Mutating a nanobody against a Shewanella colwelliana protease

The starting design is a 116-residue nanobody that lies against its target with all three CDR loops and part of its framework. The target is a protease from Shewanella colwelliana, possibly just one domain of it. All structures are predictions, and each mutation's effect comes from comparing modelled interfaces, not from experiment.

Target sequence: MQRPTCQLAANSLGHLTFTLDNQTEQIWSLLTWQTPFDAWFSEFITIRHQQTNQKITYQGALAKRAAINADDYLTLPAHSRHVIQLDLSQVYNLSEGHYDVSLISLRLLPHNADLSQPSQEDNFIFVDCPSTQMNIVK

Starting nanobody, numbered sequentially along the chain: QVQLQESGGGLVQAGGSLRLSCVASGRTSNLKIMVWFRQAPGKERKFVAAIDERGTGYAESVKGRFTISRDNAKNTVHLQMNSLKPEDTAVYYCHSIDWVTGIQYWGKGTQVTVSS

The predicted pose of the binder on its target:
Amino acid sequence: MQRPTCQLAANSLGHLTFTLDNQTEQIWSLLTWQTPFDAWFSEFITIRHQQTNQKITYQGALAKRAAINADDYLTLPAHSRHVIQLDLSQVYNLSEGHYDVSLISLRLLPHNADLSQPSQEDNFIFVDCPSTQMNIVK
Amino acid sequence: QVQLQESGGGLVQAGGSLRLSCVASGRTSNLKIMVWFRQAPGKERKFVAAIDERGTGYAESVKGRFTISRDNAKNTVHLQMNSLKPEDTAVYYCHSIDWVTGIQYWGKGTQVTVSS
């Protein structure tokens, strides 16, 4: 089954562009939790300093949430593209340096999943975004 | 097309309280999460608090002192700020993302000044 793909790109100011492409013929449903669609309700990005391997501390929210329901999914139509730009400096203190940036795997359900069923979490198809490099210049 | 408008800022002594409001207007149906940010002079814009239909989240520096809430009937989000400190001095911005298009909306900001 061909599945959606995603890409990350970062600039020297700590701006990260997240692109999610559904170039398949199928409709997909994305769980928006722990994604760029979720604003800073949770830590879904890991930033590591390349030389020291130190994880940069996340300063955003760690929200508590009820169980997943249908309203937590975003429909990805066939042949669609979604782009979100994030300013990582809003929740990370970033000094000048070289960093690796990665995201938690995206959790998708294929066409015809019954989003009202509580057991759908076992049926997730995971999509990884390739990590990217971020070179902060001050 | 979405417009966000903050109000309620002002000058207050340390230990005091303020209540900020953000009114959303226009095509707001895809605005799931409403967020407050703040920007102190010479600093980056920093996350403060967020709310959606099922929860709230706070930056550690404001947790226990600030409360975010919403009035869906008026398309309004509030930030109750108690026990204010001089380091809370900043321009406070209301923000949301249209989660279908990815377009981000920002208010013009409201100034909060906390004197010692």

The nanobody's I33, A50 and D52 gather around target F41, while its D52 and R54 form salt bridges with target R65 and D72. In the framework, F47 rests on target W40, G60, A61 and V91, and K46 hydrogen bonds to target S89 and N93. Each step mutates the parent sequence, meaning the best nanobody so far, and is compared with it.

The first step makes T56S in CDR2 and W99R in CDR3, and predicted affinity increases. Position 56 only grazes the target either way. Arginine keeps the tryptophan's packing on target T32 and adds a hydrogen bond to it, which may suit this polar spot. Both mutations enter the parent sequence.

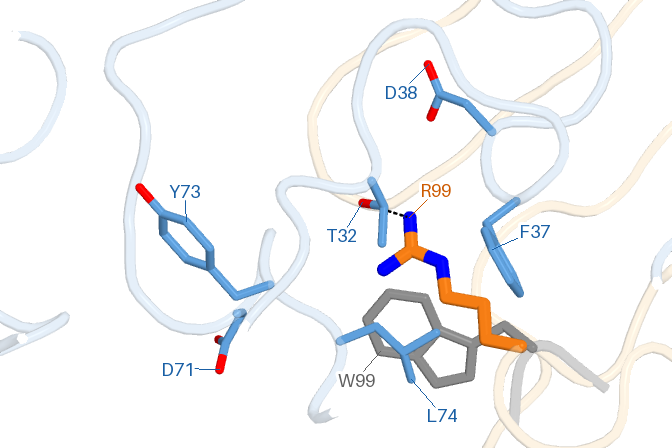
W99R near target T32, F37 and D71, with the old side chain gray, the new one orange and target residues blue. Each close-up shows one of several predicted models, with close polar atoms joined by dashes; some don't hold up in repeat predictions, and the text doesn't count them.

With I33Y in CDR1 and R54L in CDR2, predicted binding is greatly reduced. Tyrosine still packs on target D38 and F41 and hydrogen bonds to the A39 backbone. Leucine lies against target R65, giving up the salt bridge to D72 and a hydrogen bond to the A67 backbone. Losing these polar links is a plausible cause.

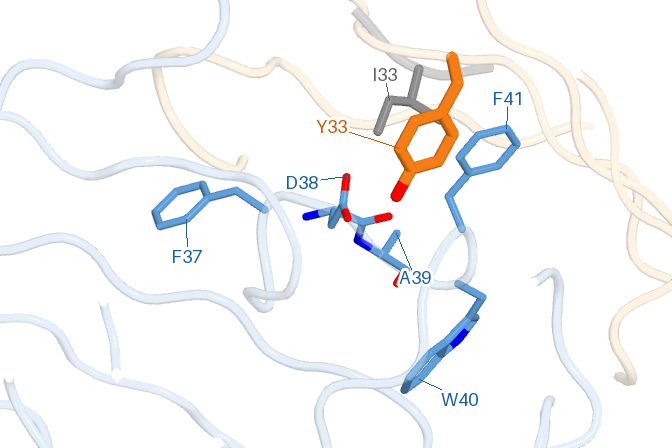
I33Y beside target D38, A39 and F41.

D52W, G55E and G57D in CDR2, together with R99S, are predicted to be very harmful. Tryptophan packs on target F41 and A63 but cannot replace the salt bridge to R65, and serine loses the hydrogen bond to target T32. E55 only brushes target K64. D57 reaches target A61 and the L62 backbone, but the whole nanobody shifts and its F47 leaves target W40.

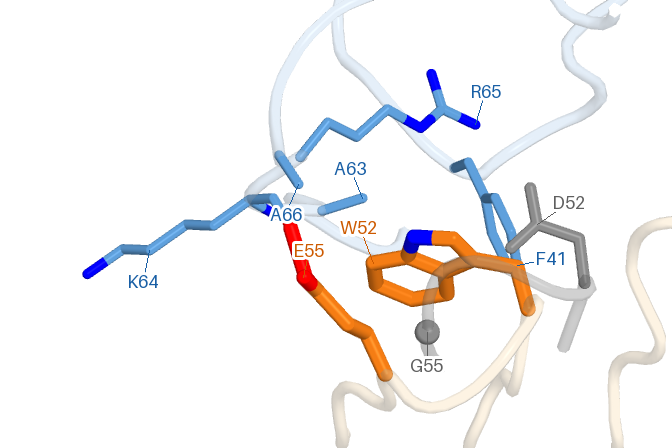
D52W and G55E near target F41, K64 and R65.

R54S and G57L, combined with I97F and Q104K in CDR3, make the nanobody far less likely to bind, by the model. No reliable pose emerges, so the new contacts are unknown. The replaced residues had supplied the salt bridge to target D72 (position 54), packing on I84 (97) and a hydrogen bond to the Q85 backbone (104).

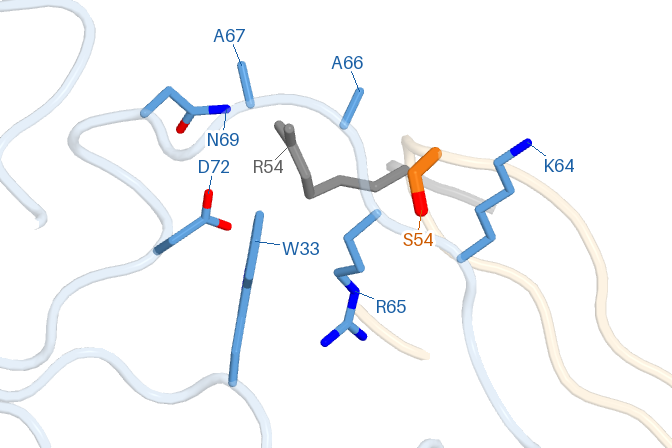
R54S, with target A67, N69 and D72.

Next come A50V and S56V in CDR2, with G57L and R99V, and predicted affinity decreases sharply. Again the model cannot place the nanobody with confidence. In the parent sequence, the small residues at 50, 56 and 57 border target F41, so crowding is possible, as is a cost from losing the arginine's hydrogen bond.

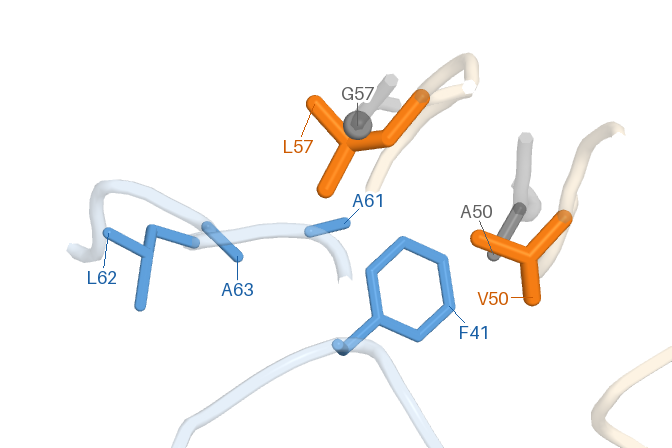
G57L and A50V, with target F41, A61 and A63.

The pair I33Q and G55A is predicted to be helpful. Glutamine packs on target F41 alone, where isoleucine also covered D38 and A39, and alanine edges toward target K64 and R65. These contacts do not readily explain the gain. Both mutations are carried forward.

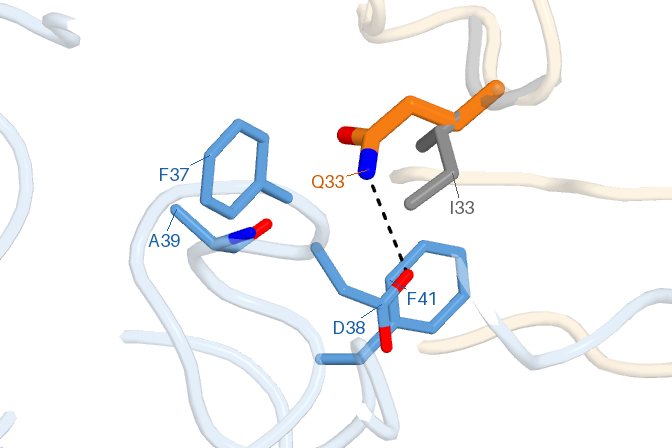
I33Q beside target D38, A39 and F41.

I51V in CDR2 and G102F in CDR3 leave predicted binding essentially unchanged. Position 51 hardly meets target F41 with either residue. Phenylalanine adds packing on target F37, L74 and H82, where glycine had almost none, but extra contact need not bring a gain. The parent sequence stays.

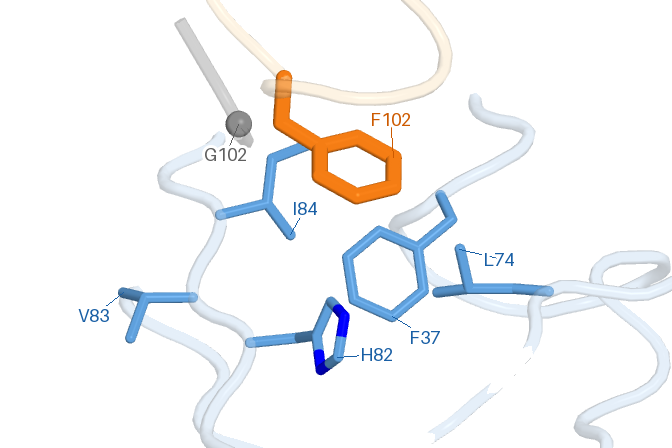
G102F near target F37, L74 and H82.

With R54H and Y58A in CDR2 and I97M and V100I in CDR3, the nanobody is more likely to bind, by the model. Histidine trades the salt bridge to target D72 for hydrogen bonds to N69 and D71, and the nanobody's K32 now pairs with D72. Position 54 may therefore need polar bonding more than a positive charge. Flexible methionine keeps the contact with target I84 and also reaches target F37, while positions 58 and 100 remain peripheral. All four join the parent sequence, and the credit cannot be divided.

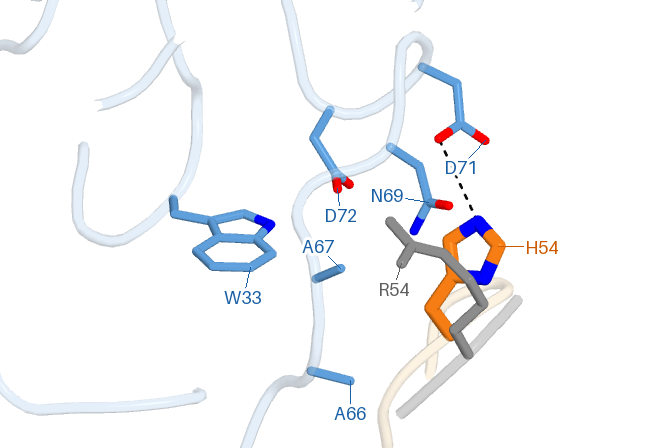
R54H near target N69, D71 and D72.

Predicted affinity decreases when I51Y and G57Y are introduced. Y51 stays marginal, whereas Y57 packs on target F41, A61, L62 and A63. Meanwhile the nanobody's K32 loses its bonds to target D72 and the D71 backbone, suggesting that bulk in CDR2 disturbs CDR1.

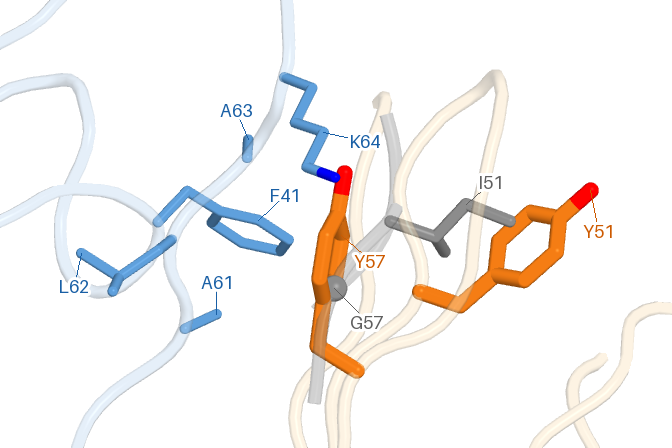
G57Y and I51Y near target F41, A61 and A63.

K32R in CDR1, A55R and A59P in CDR2, and G102L are together predicted to be harmful. R32 keeps the lysine's salt bridges, while P59 and L102 add packing on target G60 and F37 respectively. R55 forms a salt bridge with target D38, but the nanobody's D52 loses its own with target R65. A long cation beside R65 may upset that pairing.

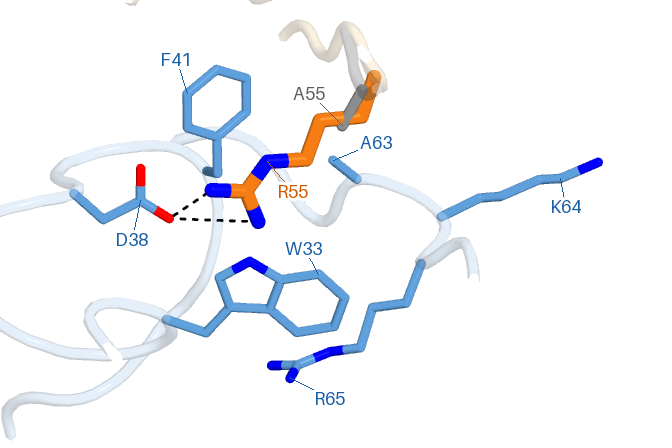
A55R near target D38, F41 and R65.

The combination of K32R, A50V, A58N and A59G has little effect on predicted affinity and is not kept. Arginine again pairs with target D71 and D72, valine packs on F41 as alanine did, and positions 58 and 59 only skim the target. A50V is thus tolerated here and is unlikely to explain the earlier loss of the pose alone.

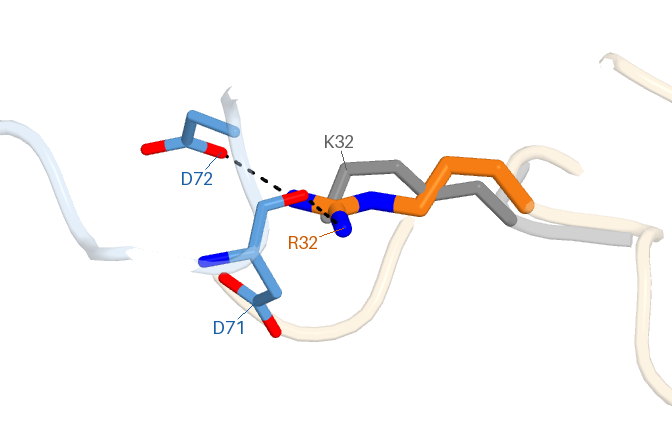
K32R beside target D71 and D72.

S56H, A58Y and A59V, with T101S in CDR3, are predicted to be harmless but bring no gain. Before and after, these positions make only glancing contact, with target F41, A63, the stretch around G60, and V83. That probably explains their tolerance, and the parent sequence stands.

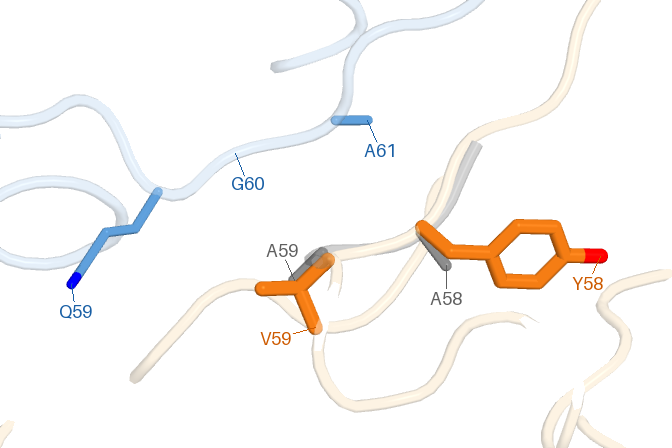
A58Y and A59V near target Q59, G60 and A61.

With I51L and G57L, predicted binding is reduced by a wide margin. L51 remains peripheral, and L57 packs on target F41, A61 and A63, which glycine only approached. The nanobody's K32 loses its salt bridges to both target D71 and D72. As with tyrosine, filling the space at 57 appears to cost polar contacts elsewhere.

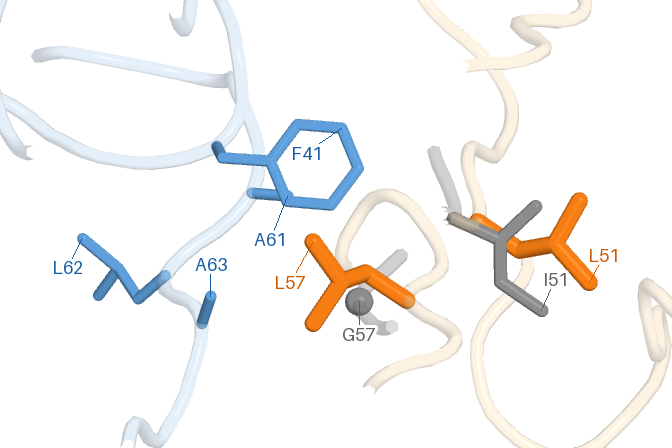
G57L and I51L near target F41, A61 and A63.

A55V and S56A leave the nanobody about as likely to bind, by the model, and are set aside. Valine packs on target F41 and R65 just as alanine does, so a compact nonpolar residue seems sufficient. Position 56 still hardly touches the target.

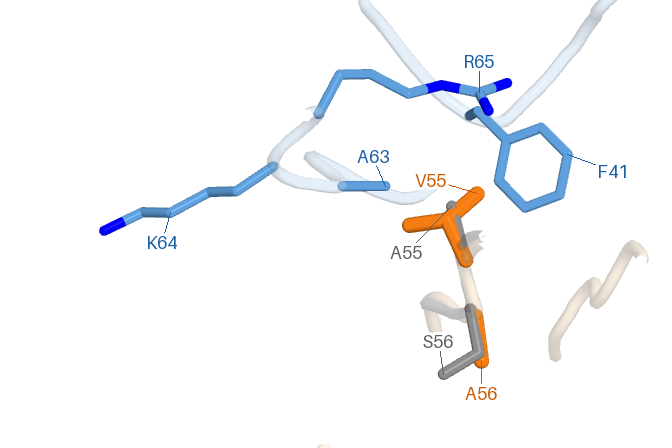
A55V and S56A near target F41, A63 and R65.

Predicted binding is about the same with A59P and G102A, so the parent sequence is retained. Proline gains packing on target G60 and alanine on target I84. The nanobody's K32 and H54 lose hydrogen bonds to target D71, which may offset those gains.

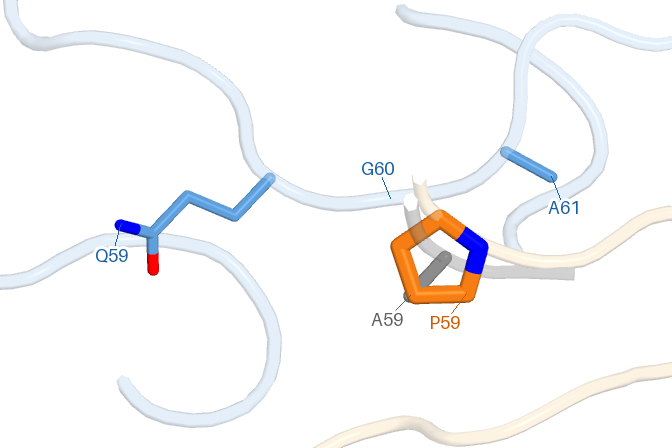
A59P beside target Q59, G60 and A61.

A50L, I51F, D52Y and G57R, all in CDR2, are predicted to be severely harmful. No dependable pose is found. Four larger side chains now occupy the loop facing target F41, and the acid that paired with target R65 is gone. Crowding and the lost charge are both plausible causes.

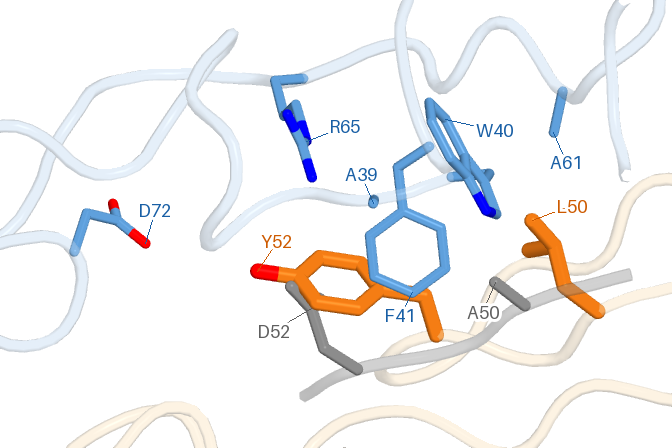
D52Y and A50L, with target W40, F41 and R65.

Under A50I, D52P, G57R and R99V, predicted affinity decreases steeply. I50 packs on target W40 and F41 and P52 on F41, but target R65 loses its acidic partner and faces the like charge of R57. Valine drops the hydrogen bond that R99 makes to the target D71 backbone in the parent sequence. The pose shifts, and the nanobody's K32 loses its salt bridges.

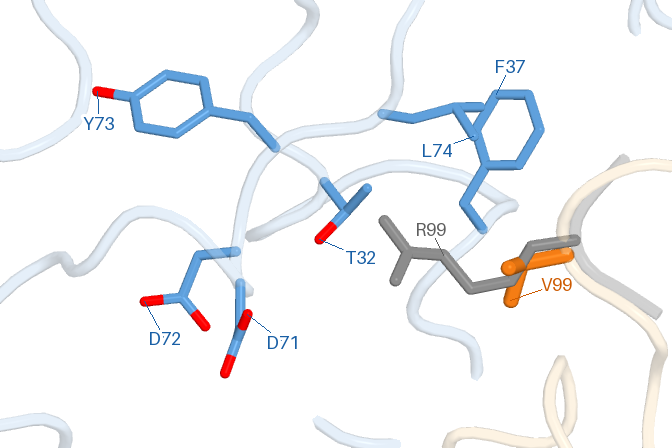
R99V near target T32, F37 and D71.

The best design is the parent sequence formed at the eighth step, carrying I33Q, R54H, G55A, T56S, Y58A, I97M, W99R and V100I. Its interface is confidently modelled, and its predicted binding is greatly improved over the start.

Best sequence: QVQLQESGGGLVQAGGSLRLSCVASGRTSNLKQMVWFRQAPGKERKFVAAIDEHASGAAESVKGRFTISRDNAKNTVHLQMNSLKPEDTAVYYCHSMDRITGIQYWGKGTQVTVSS

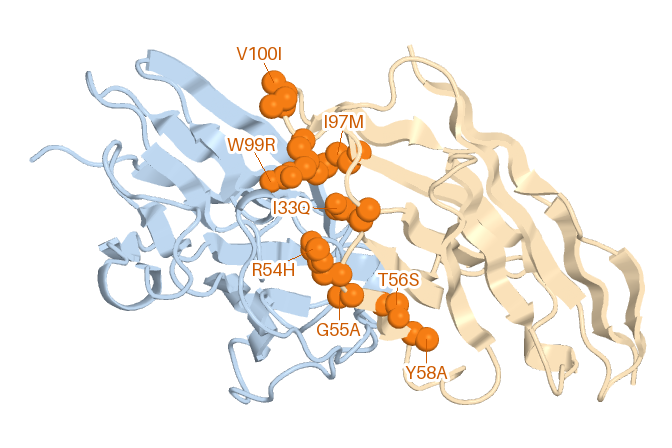
The final complex, with the target pale blue, the nanobody pale orange and side chains that differ from the start as orange spheres.

Against this target, the predictions favor a nanobody with lysine or arginine at 32 facing target D71 and D72, and aspartate at 52 facing target R65. They favor hydrogen-bonding side chains at 33, 54 and 99 (Q, H and R here), compact nonpolar ones at 50 and 55 against target F41, and methionine at 97 against target F37 and I84. These preferences are inferred from grouped mutations. The framework's F47 and K46 provide aromatic packing and hydrogen bonds, though neither is varied. Nanobody positions 56, 58, 59 and 102 tolerate several residues without clear gain.

The predictions argue against replacing the nanobody's G57 or D52, since every variant that does so fares worse. They also caution against arginine at 55, and against added packing that costs the salt bridges to target R65, D71 and D72.